Q: How does a nanobody grip a site where small, nonpolar helical side chains lie beside charged residues and a stretch of strand? The target is an ABM domain-containing protein from Actinomycetes.

Target sequence: MAVVRTTRFQVDPEVVDEFLRRRAVMIDTLRQAFPGLVQARLARVDERTWVDTWLWESAEHVQAALGGAATIPAVPAAFELVSDAEAEQAEVVDAR

Starting nanobody: QVQLQESGGGSVQAGGSLKLSCAASGRDIRILRVGWFRQAPGQDREFVATIFGRNFKNYADSVKGRFTISRDNAKNTGYLQMNSLKPEDTAVYYCAAVIRDKDDEKPPDTYWGQGTQVTVSS

The predicted pose of the binder on its target:
């Protein structure tokens, strides 16, 4: 069963370009190391608030990546530039 | 330069508790992520728990509800509170941390501790 992992956070407008660069490195690194990440979409809610939605093939793929990525520096490096991050995971029940 | 030292291991009866600490040495460092791993004899090292950011905690299924990861940034120290311990939790526990040193232009790097033994008797 596919799952969506959504993170909502703040990014200071002055560092958005650097955040986007670090996010790209993080995603490239994760895709090379772990299967199952289908898509990652970053959307802006307002000048500071962002929602990042990652679609995974299954909850098992997410668990493997979370455990295996615990030592990958690119992940926390991207999160250095965000604040108030909250994440949730939901099962995909309909997609068109 | 940067070194991690685990402490708090030891022997306990099943059902008991231990609290592990992982202290990073260094004055101009910032810990971005703390992770705990464990390895029993003859087995691969396995992920236990990790914390990064303010609220991003993740646990292996086998320890959820029993173990709690935390950290104290002022002390450059991560913690693993282990409750309701079982014999199958017996292992060497390793701390790993992703750390940025004072040269902020460099990417952060991952450091490992030497490990601390946890033994849980029936």
């Amino acid at each position: 069963m596919a799952v969506v992992r959504t993170t909502r956070f703040q990014v200071d407008p002055e560092v958005v370009d650097e955040f986007l660069r670090r996010r790209a490195v993080m995603i490239d690194t994760l895709r090379q190391a772990f299967p199952g990440l289908v898509q990652a979409r970053l959307a802006r809610v307002d000048e500071r608030t962002w929602v990042d939605t990652w679609l995974w093939e299954s909850a098992e793929h997410v668990q493997a990546a979370l455990g295996g990525a615990a030592t990958i520096p690119a992940v926390p490096a991207a999160f250095e530039l965000v604040s108030d991050a909250e994440a949730e995971q939901a099962e995909v029940v309909d997609a068109r | 330069q940067v070194q991690l030292q685990e402490s708090g291991g030891g022997s306990v009866q099943a059902g008991g508790s231990l609290k592990l600490s992982c202290a990073a040495s260094g004055r101009d460092i910032r810990i971005l992520r703390v992770g705990w791993f464990r390895q029993a004899p003859g087995q691969d090292r396995e992920f236990v728990a990790t914390i990064f950011g303010r609220n991003f905690k993740n646990y292996a299924d086998s320890v959820k509800g029993r173990f709690t990861i935390s950290r104290d940034n002022a002390k450059n120290t991560g913690y693993l509170q282990m409750n309701s311990l079982k014999p199958e939790d017996t292992a060497v526990y390793y701390c790993a941390a992703v750390i940025r040193d004072k040269d902020d232009e460099k990417p952060p790097d991952t450091y490992w501790g030497q490990g601390t033994q946890v033994t849980v008797s029936s």

A: It has to cover the nonpolar surface while leaving nearby polar groups with partners or water. The structures and binding changes here all come from computation, with no measurement to confirm them. Numbering is sequential along each chain, and each mutant is compared with the parent sequence, the best design so far.

Q: The binder's Gly53, in CDR2, has no steady target contact. Does G53Y weaken or strengthen binding?

A: It is predicted to strengthen it, and the mutant becomes the parent sequence. Tyr53 makes no steady contact either, but its neighbors shift. Binder Arg54 trades a salt bridge with target Asp84 for a hydrogen bond to the Glu80 backbone and contact with Ser83. Binder Asn58 leaves target Leu66 and hydrogen-bonds to Arg5. Replacing a flexible glycine may favor a different loop shape.

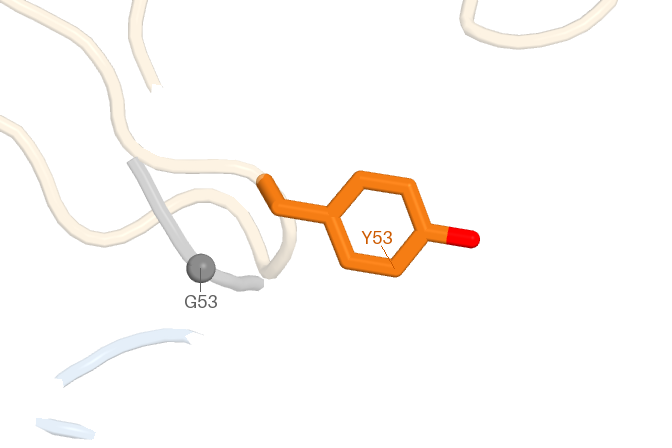
G53Y, with the old binder laid onto the new pose and no target residue near enough to draw; close-ups show old side chains gray, new ones orange and target residues blue. The close-ups each come from a single predicted structure, whose polar contacts are dashed; the text goes by what most predictions agree on, which may be fewer bonds.

Q: Binder Phe52 rests on target Val75, Pro76 and Phe79, Asn58 bonds to Arg5, and Thr110 in CDR3 touches Thr71 and bonds to its backbone. Is F52V+N58Y+T110Y worth making?

A: Probably not; predicted binding falls sharply. No reliable pose emerges, so the new contacts are unknown. Valine may be too small for the nonpolar patch, or a tyrosine too bulky, but the effects cannot be separated.

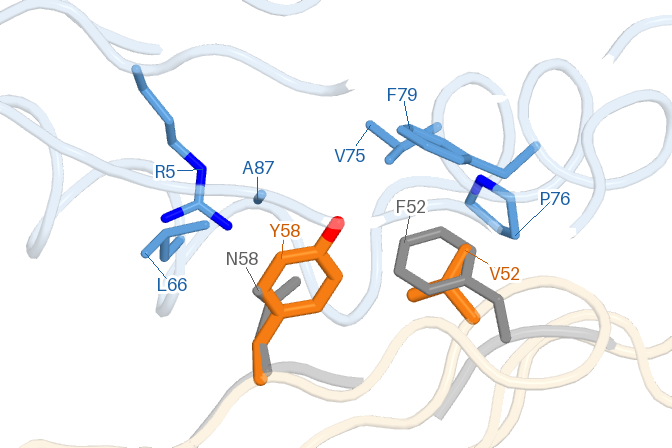
F52V and N58Y, laid onto the earlier design's pose, with target Arg5, Leu66, Val75, Pro76 and Phe79.

Q: Val34, in the binder's CDR1, makes no lasting target contact. Does V34I give the target a stronger partner?

A: No, an equivalent one by prediction, so the parent sequence stays. Ile34 also makes no lasting contact, and its extra carbon apparently adds nothing.

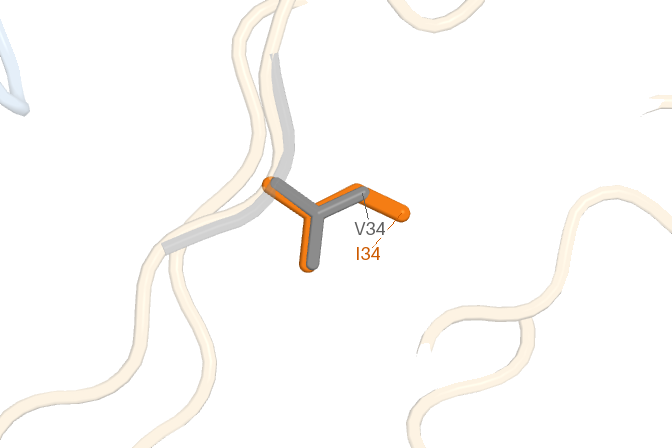
V34I, with no target residue close enough to show.

Q: Binder Asn58 bonds to target Arg5, while in CDR3 Val98 lies against Thr71, Pro73 and Pro76, and Pro108 grazes Pro73. Would N58F+V98I+P108S disrupt binding?

A: Yes, severely, in the prediction. Phe58 lies against target Arg5 and Leu66, Ile98 adds Ile72 to its contacts, and Ser108 still grazes Pro73. However, the hydrogen bonds from binder positions 58 and 54 disappear, and Phe52 slips off target Pro76. The added packing may not repay those losses, though no single replacement can be blamed.

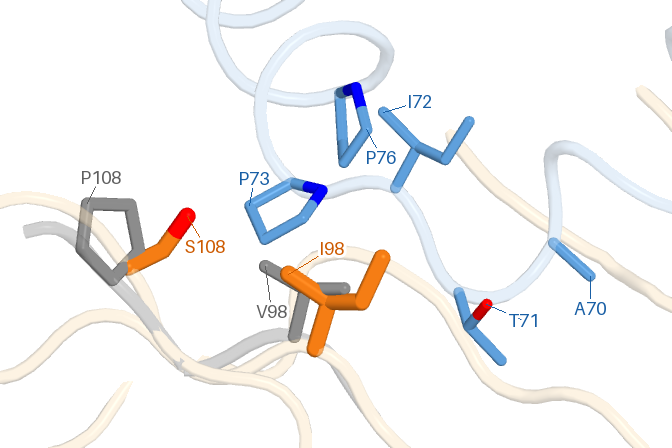
V98I and P108S, with target Ala70, Thr71, Ile72, Pro73 and Pro76.

Q: Binder Arg33, in CDR1, bonds to the backbone of target Ala69 and Ala70 and touches Ala70, Val75 and Pro76. Phe56, in CDR2, covers Phe79, Ala85, Glu86 and Ala87, and Glu105, in CDR3, has no steady contact. Does R33L+F56L+E105G weaken or strengthen binding?

A: It strengthens predicted binding, and all three replacements pass into the parent sequence. Leu33 sits against target Ala69, Ala70 and Pro76, Leu56 keeps only Phe79 and Ala85, and Gly105 has no steady contact. The binder's framework residues Phe37 and Phe47 gain contacts with target Gly67 and Leu66, respectively. Leucine may suit the alanine-rich patch because it avoids burying a charge, but this mutant does not isolate that effect.

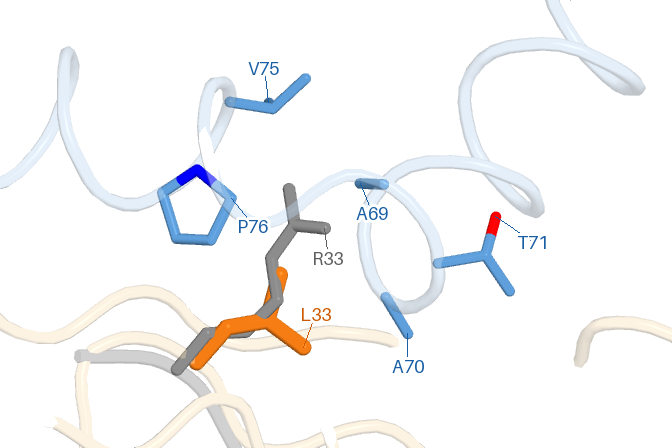
R33L, with target Ala69, Ala70, Thr71, Val75 and Pro76.

Q: Binder Val34 still has no steady contact, but its neighbor is now leucine. Is V34I worth it here?

A: Not for binding; no change is expected, and valine stays. Ile34 again finds no steady partner on the target.

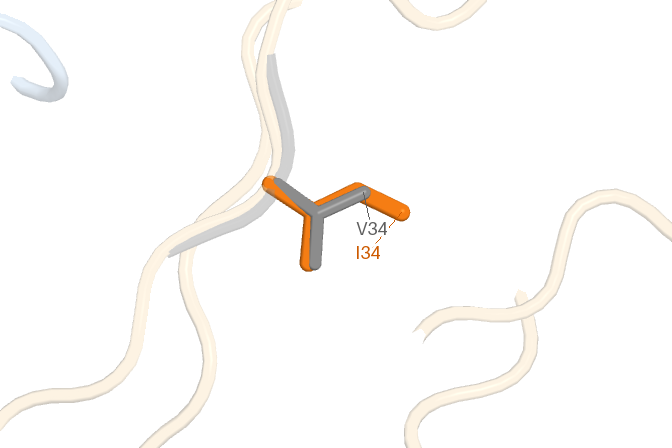
V34I in the newer parent sequence, with no target residue within drawing range.

Q: Binder Leu32, in CDR1, touches target Pro76, Ala77 and Glu80. Phe52 covers Val75, Pro76 and Phe79, and Asn58 bonds to Arg5 and touches Leu66. Does L32F+F52L+N58Y make a stronger partner?

A: No, a far weaker one is predicted, with no dependable pose to read contacts from. Both N58Y and the loss of the Phe52 ring recur from the earlier mutant that lacked a pose, so both are suspects.

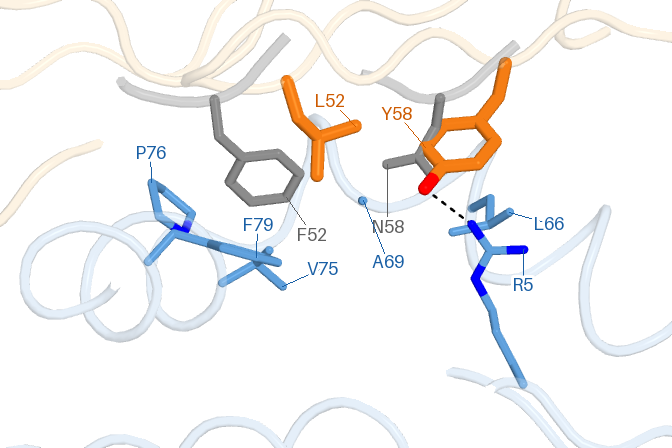
N58Y and F52L, with target Arg5, Leu66, Ala69, Val75, Pro76 and Phe79.

Q: Binder Phe52 has those same contacts, Leu56 touches target Phe79 and Ala85, and Asp109 in CDR3 brushes Pro73. Would F52I+L56V+D109W disrupt binding?

A: Yes, modelled binding is badly disrupted. Ile52 loses target Val75, Val56 keeps Phe79 and Ala85, and Trp109 finds no steady contact. Binder Arg54 also lets go of target Glu80 and Ser83. Smaller, branched side chains may leave CDR2 poorly seated, although the tryptophan could contribute.

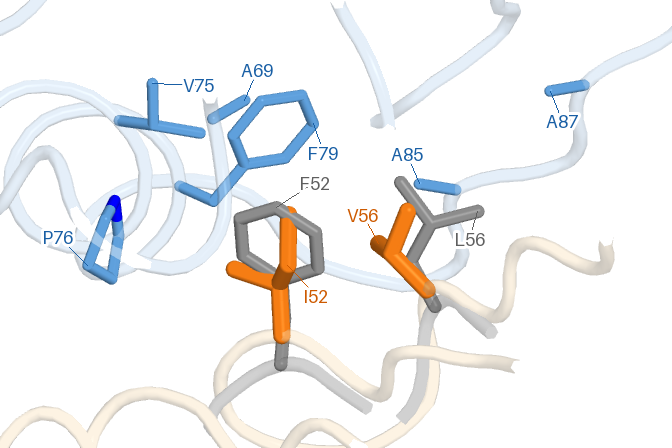
F52I and L56V, with target Ala69, Val75, Pro76, Phe79, Ala85 and Ala87.

Q: Binder Thr110 now hydrogen-bonds to the backbone of target Ala70. Does T110P weaken or strengthen binding?

A: Neither; the prediction is steady, and threonine stays. Pro110 loses the bond and only skims target Ala70 and Pro73, which suggests that the bond contributes little.

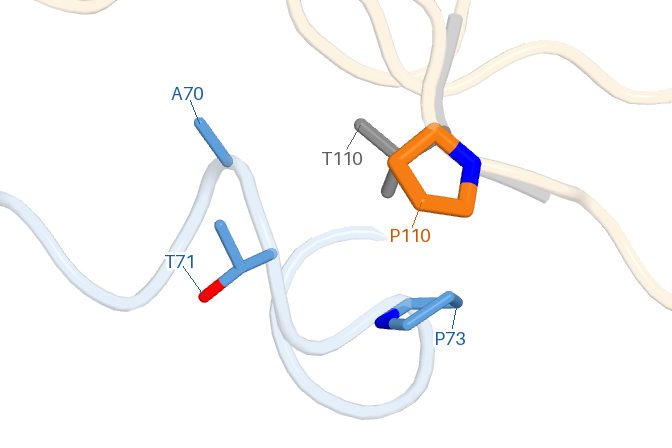
T110P, with target Ala70, Thr71 and Pro73.

Q: Binder Leu56 touches target Phe79 and Ala85. Is it worth going back with L56F?

A: Probably, yes. A gain in binding is predicted, and this becomes the parent sequence. Phe56 again extends over target Glu86 and Ala87, so a broad ring seems to cover the strand better. The earlier triple mutant therefore probably improved despite F56L, through R33L, E105G or both.

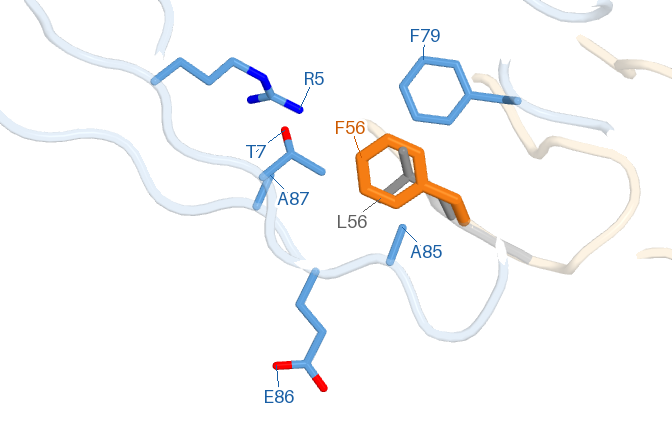
L56F, with target Arg5, Thr7, Phe79, Ala85, Glu86 and Ala87.

Q: Binder Asn58 meets target Arg5 and Leu66, Val98 rests on Ala70, Pro73 and Pro76, and Thr110 bonds to the Ala70 backbone. Does N58E+V98Y+T110W give a stronger partner?

A: No, a much weaker one, as modelled. Glu58 forms a salt bridge with target Arg5 and keeps Leu66, Tyr98 loses Ala70, and Trp110 lies on Ala70 and Thr71. In CDR1, Leu32 loses target Pro76 and Leu33 loses Ala69. The large rings may prevent close seating on the helical surface, and the salt bridge does not rescue the combination.

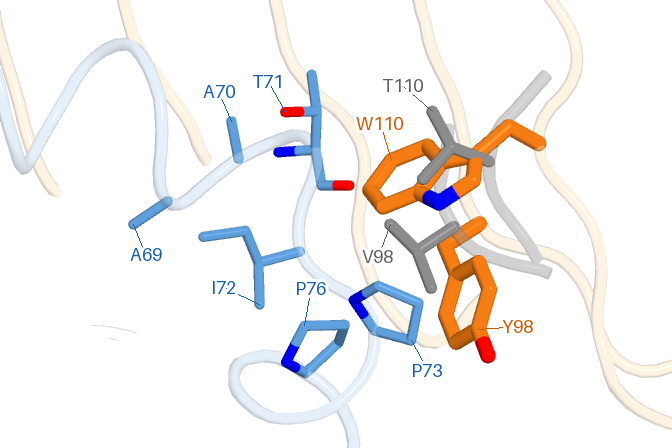
T110W and V98Y, with target Ala69, Ala70, Thr71, Ile72, Pro73 and Pro76.

Q: Binder Asp109 makes only glancing contact with target Pro73. Would D109Y disrupt binding?

A: No, predicted binding looks undisturbed, and the parent sequence stays. Tyr109 only brushes Pro73 too, probably lying too far out for its ring to bury much surface.

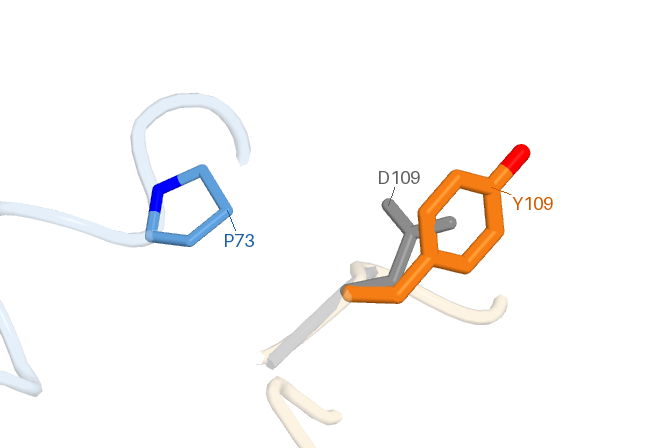
D109Y beside target Pro73.

Q: Binder Thr110 bonds to the backbone of target Ala70. Does T110Q weaken or strengthen binding?

A: Neither, by prediction, so it is not kept. Gln110 instead touches target Thr71 and bonds to its backbone. Since proline is tolerated too, neither hydrogen bond seems essential.

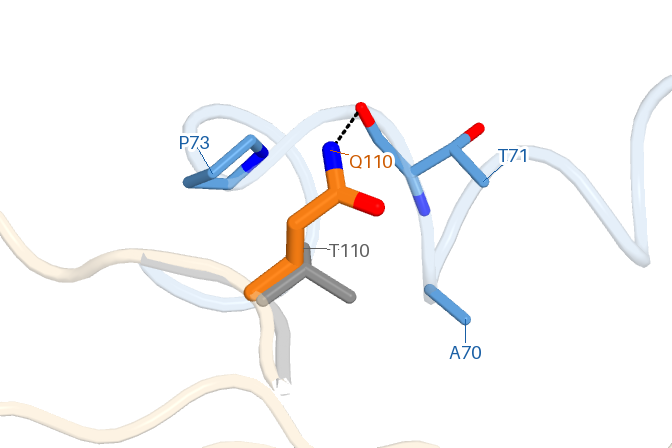
T110Q, with target Ala70, Thr71 and Pro73.

Q: Binder Phe56 spans target Phe79, Ala85, Glu86 and Ala87. Is F56E worth making?

A: Probably not; binding is predicted to drop steeply. Glu56 hardly reaches Ala85 and loses the rest, while binder Leu33 and Phe47 lose target Ala69 and Leu66, respectively. A carboxylate likely suits this largely nonpolar patch poorly, and target Glu86 may repel it.

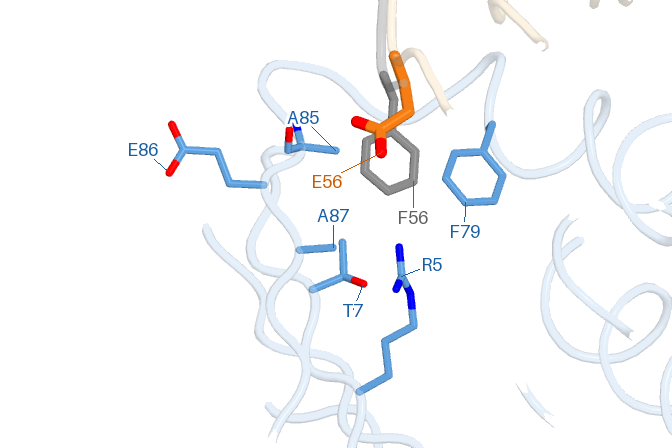
F56E, with target Arg5, Thr7, Phe79, Ala85, Glu86 and Ala87.

Q: Starting from those same Phe56 contacts, does F56I give a stronger partner?

A: No, the predicted partner is far weaker. Ile56 keeps target Phe79 and Ala85 but misses Glu86 and Ala87, and binder Phe37, Phe47 and Asn58 lose contacts around target Leu66 and Gly67. Nonpolar character alone seems insufficient: like leucine, isoleucine lacks the ring's reach and flat face.

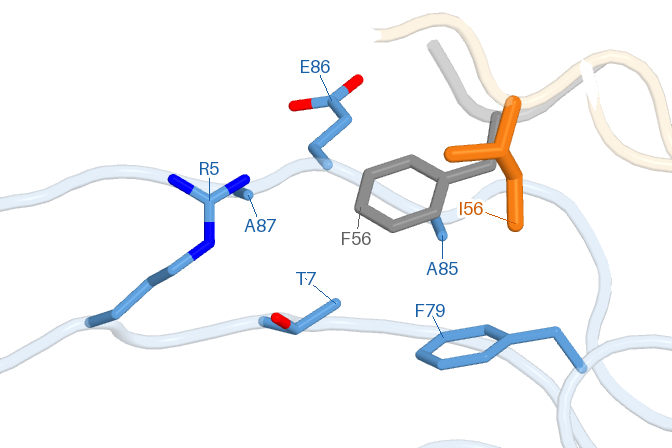
F56I, with target Arg5, Thr7, Phe79, Ala85, Glu86 and Ala87.

Q: Would D109N, where the binder's aspartate skims target Pro73, disrupt binding?

A: No, binding is expected to hold level, and aspartate stays. Asn109 skims Pro73 just as lightly, so the charge here appears unimportant.

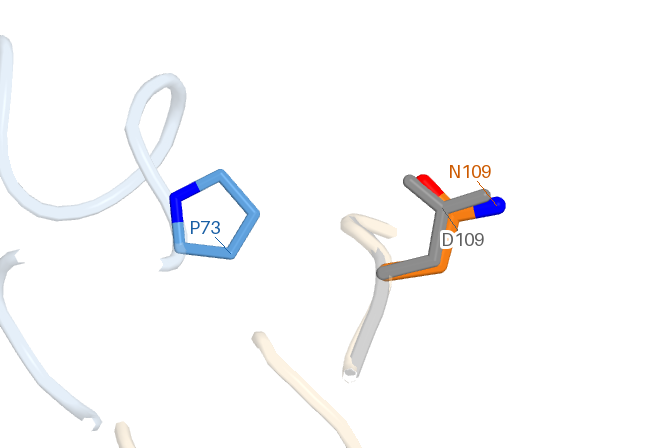
D109N next to target Pro73.

Q: Pro107, in the binder's CDR3, has no steady target contact. Is P107E worth it?

A: Not for binding; no change is expected, and proline stays. Glu107 makes no steady contact either, so its charge probably remains in water.

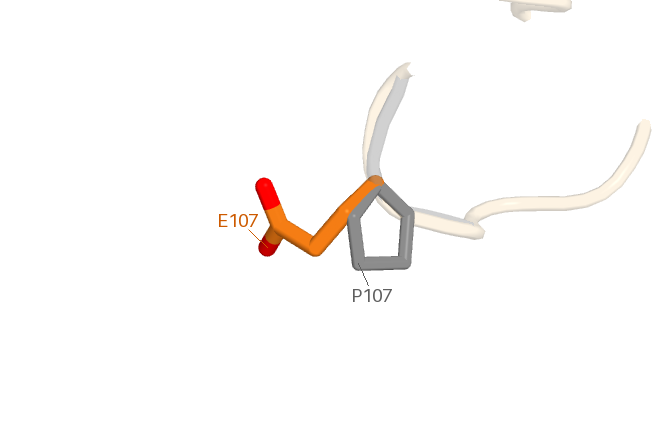
P107E, with no target residue near enough to appear.

Q: Binder Leu32 touches target Pro76 and Glu80, Asn58 meets Arg5 and Leu66, and Tyr59 in CDR2 grazes Gln63 and Leu66. Does L32H+N58Y+Y59E make a stronger partner?

A: No, a far weaker one is predicted, and its pose is too uncertain to interpret. Every mutant carrying N58Y lacks a reliable pose, which hints that tyrosine fits poorly there, though it never appears alone.

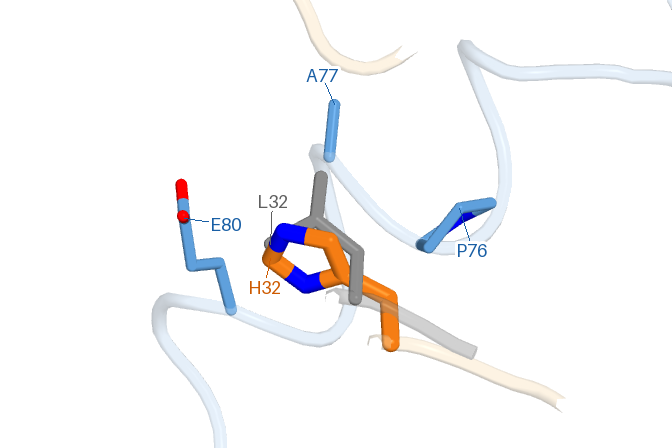
L32H, with target Pro76, Ala77 and Glu80.

Q: Which design comes out best overall?

A: The one carrying R33L+G53Y+E105G, with Phe56 restored. Its predicted binding is far better than that of the starting nanobody, and its interface is modelled with confidence.

Final sequence: QVQLQESGGGSVQAGGSLKLSCAASGRDIRILLVGWFRQAPGQDREFVATIFYRNFKNYADSVKGRFTISRDNAKNTGYLQMNSLKPEDTAVYYCAAVIRDKDDGKPPDTYWGQGTQVTVSS

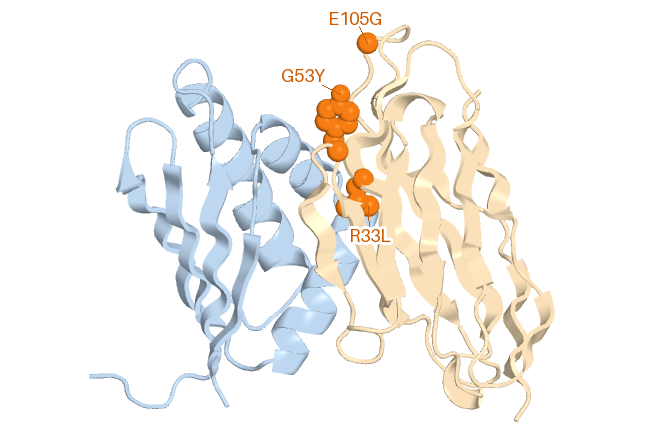
The final complex, with the target pale blue, the binder pale orange and side chains that differ from the start as orange spheres.

Q: What does this target want from a binder?

A: The predictions favor close nonpolar coverage. The clearest case is binder Phe56, whose ring spans target Phe79 and Ala85 through Ala87 and outperforms leucine, isoleucine and glutamate. Phe52 covers target Val75, Pro76 and Phe79. Binder Leu32, Leu33 and Val98 fit around target Pro76, while Phe37 and Phe47 cover the helix from Leu66 to Ala70. Tyr53 seems to help indirectly, through CDR2.

Polar contacts complete the modelled interface. Binder Arg30 and Arg100 form salt bridges with target Glu80, and Arg54 bonds to its backbone. Binder Asn58 bonds to target Arg5, and Asp61 meets Gln63.

The predictions argue against a smaller or acidic side chain at binder position 56. They also discourage shrinking Phe52, replacing Asn58 or enlarging Val98, though that evidence comes only from combined replacements. The single replacements at binder positions 34, 107, 109 and 110 are tolerated but offer no predicted gain.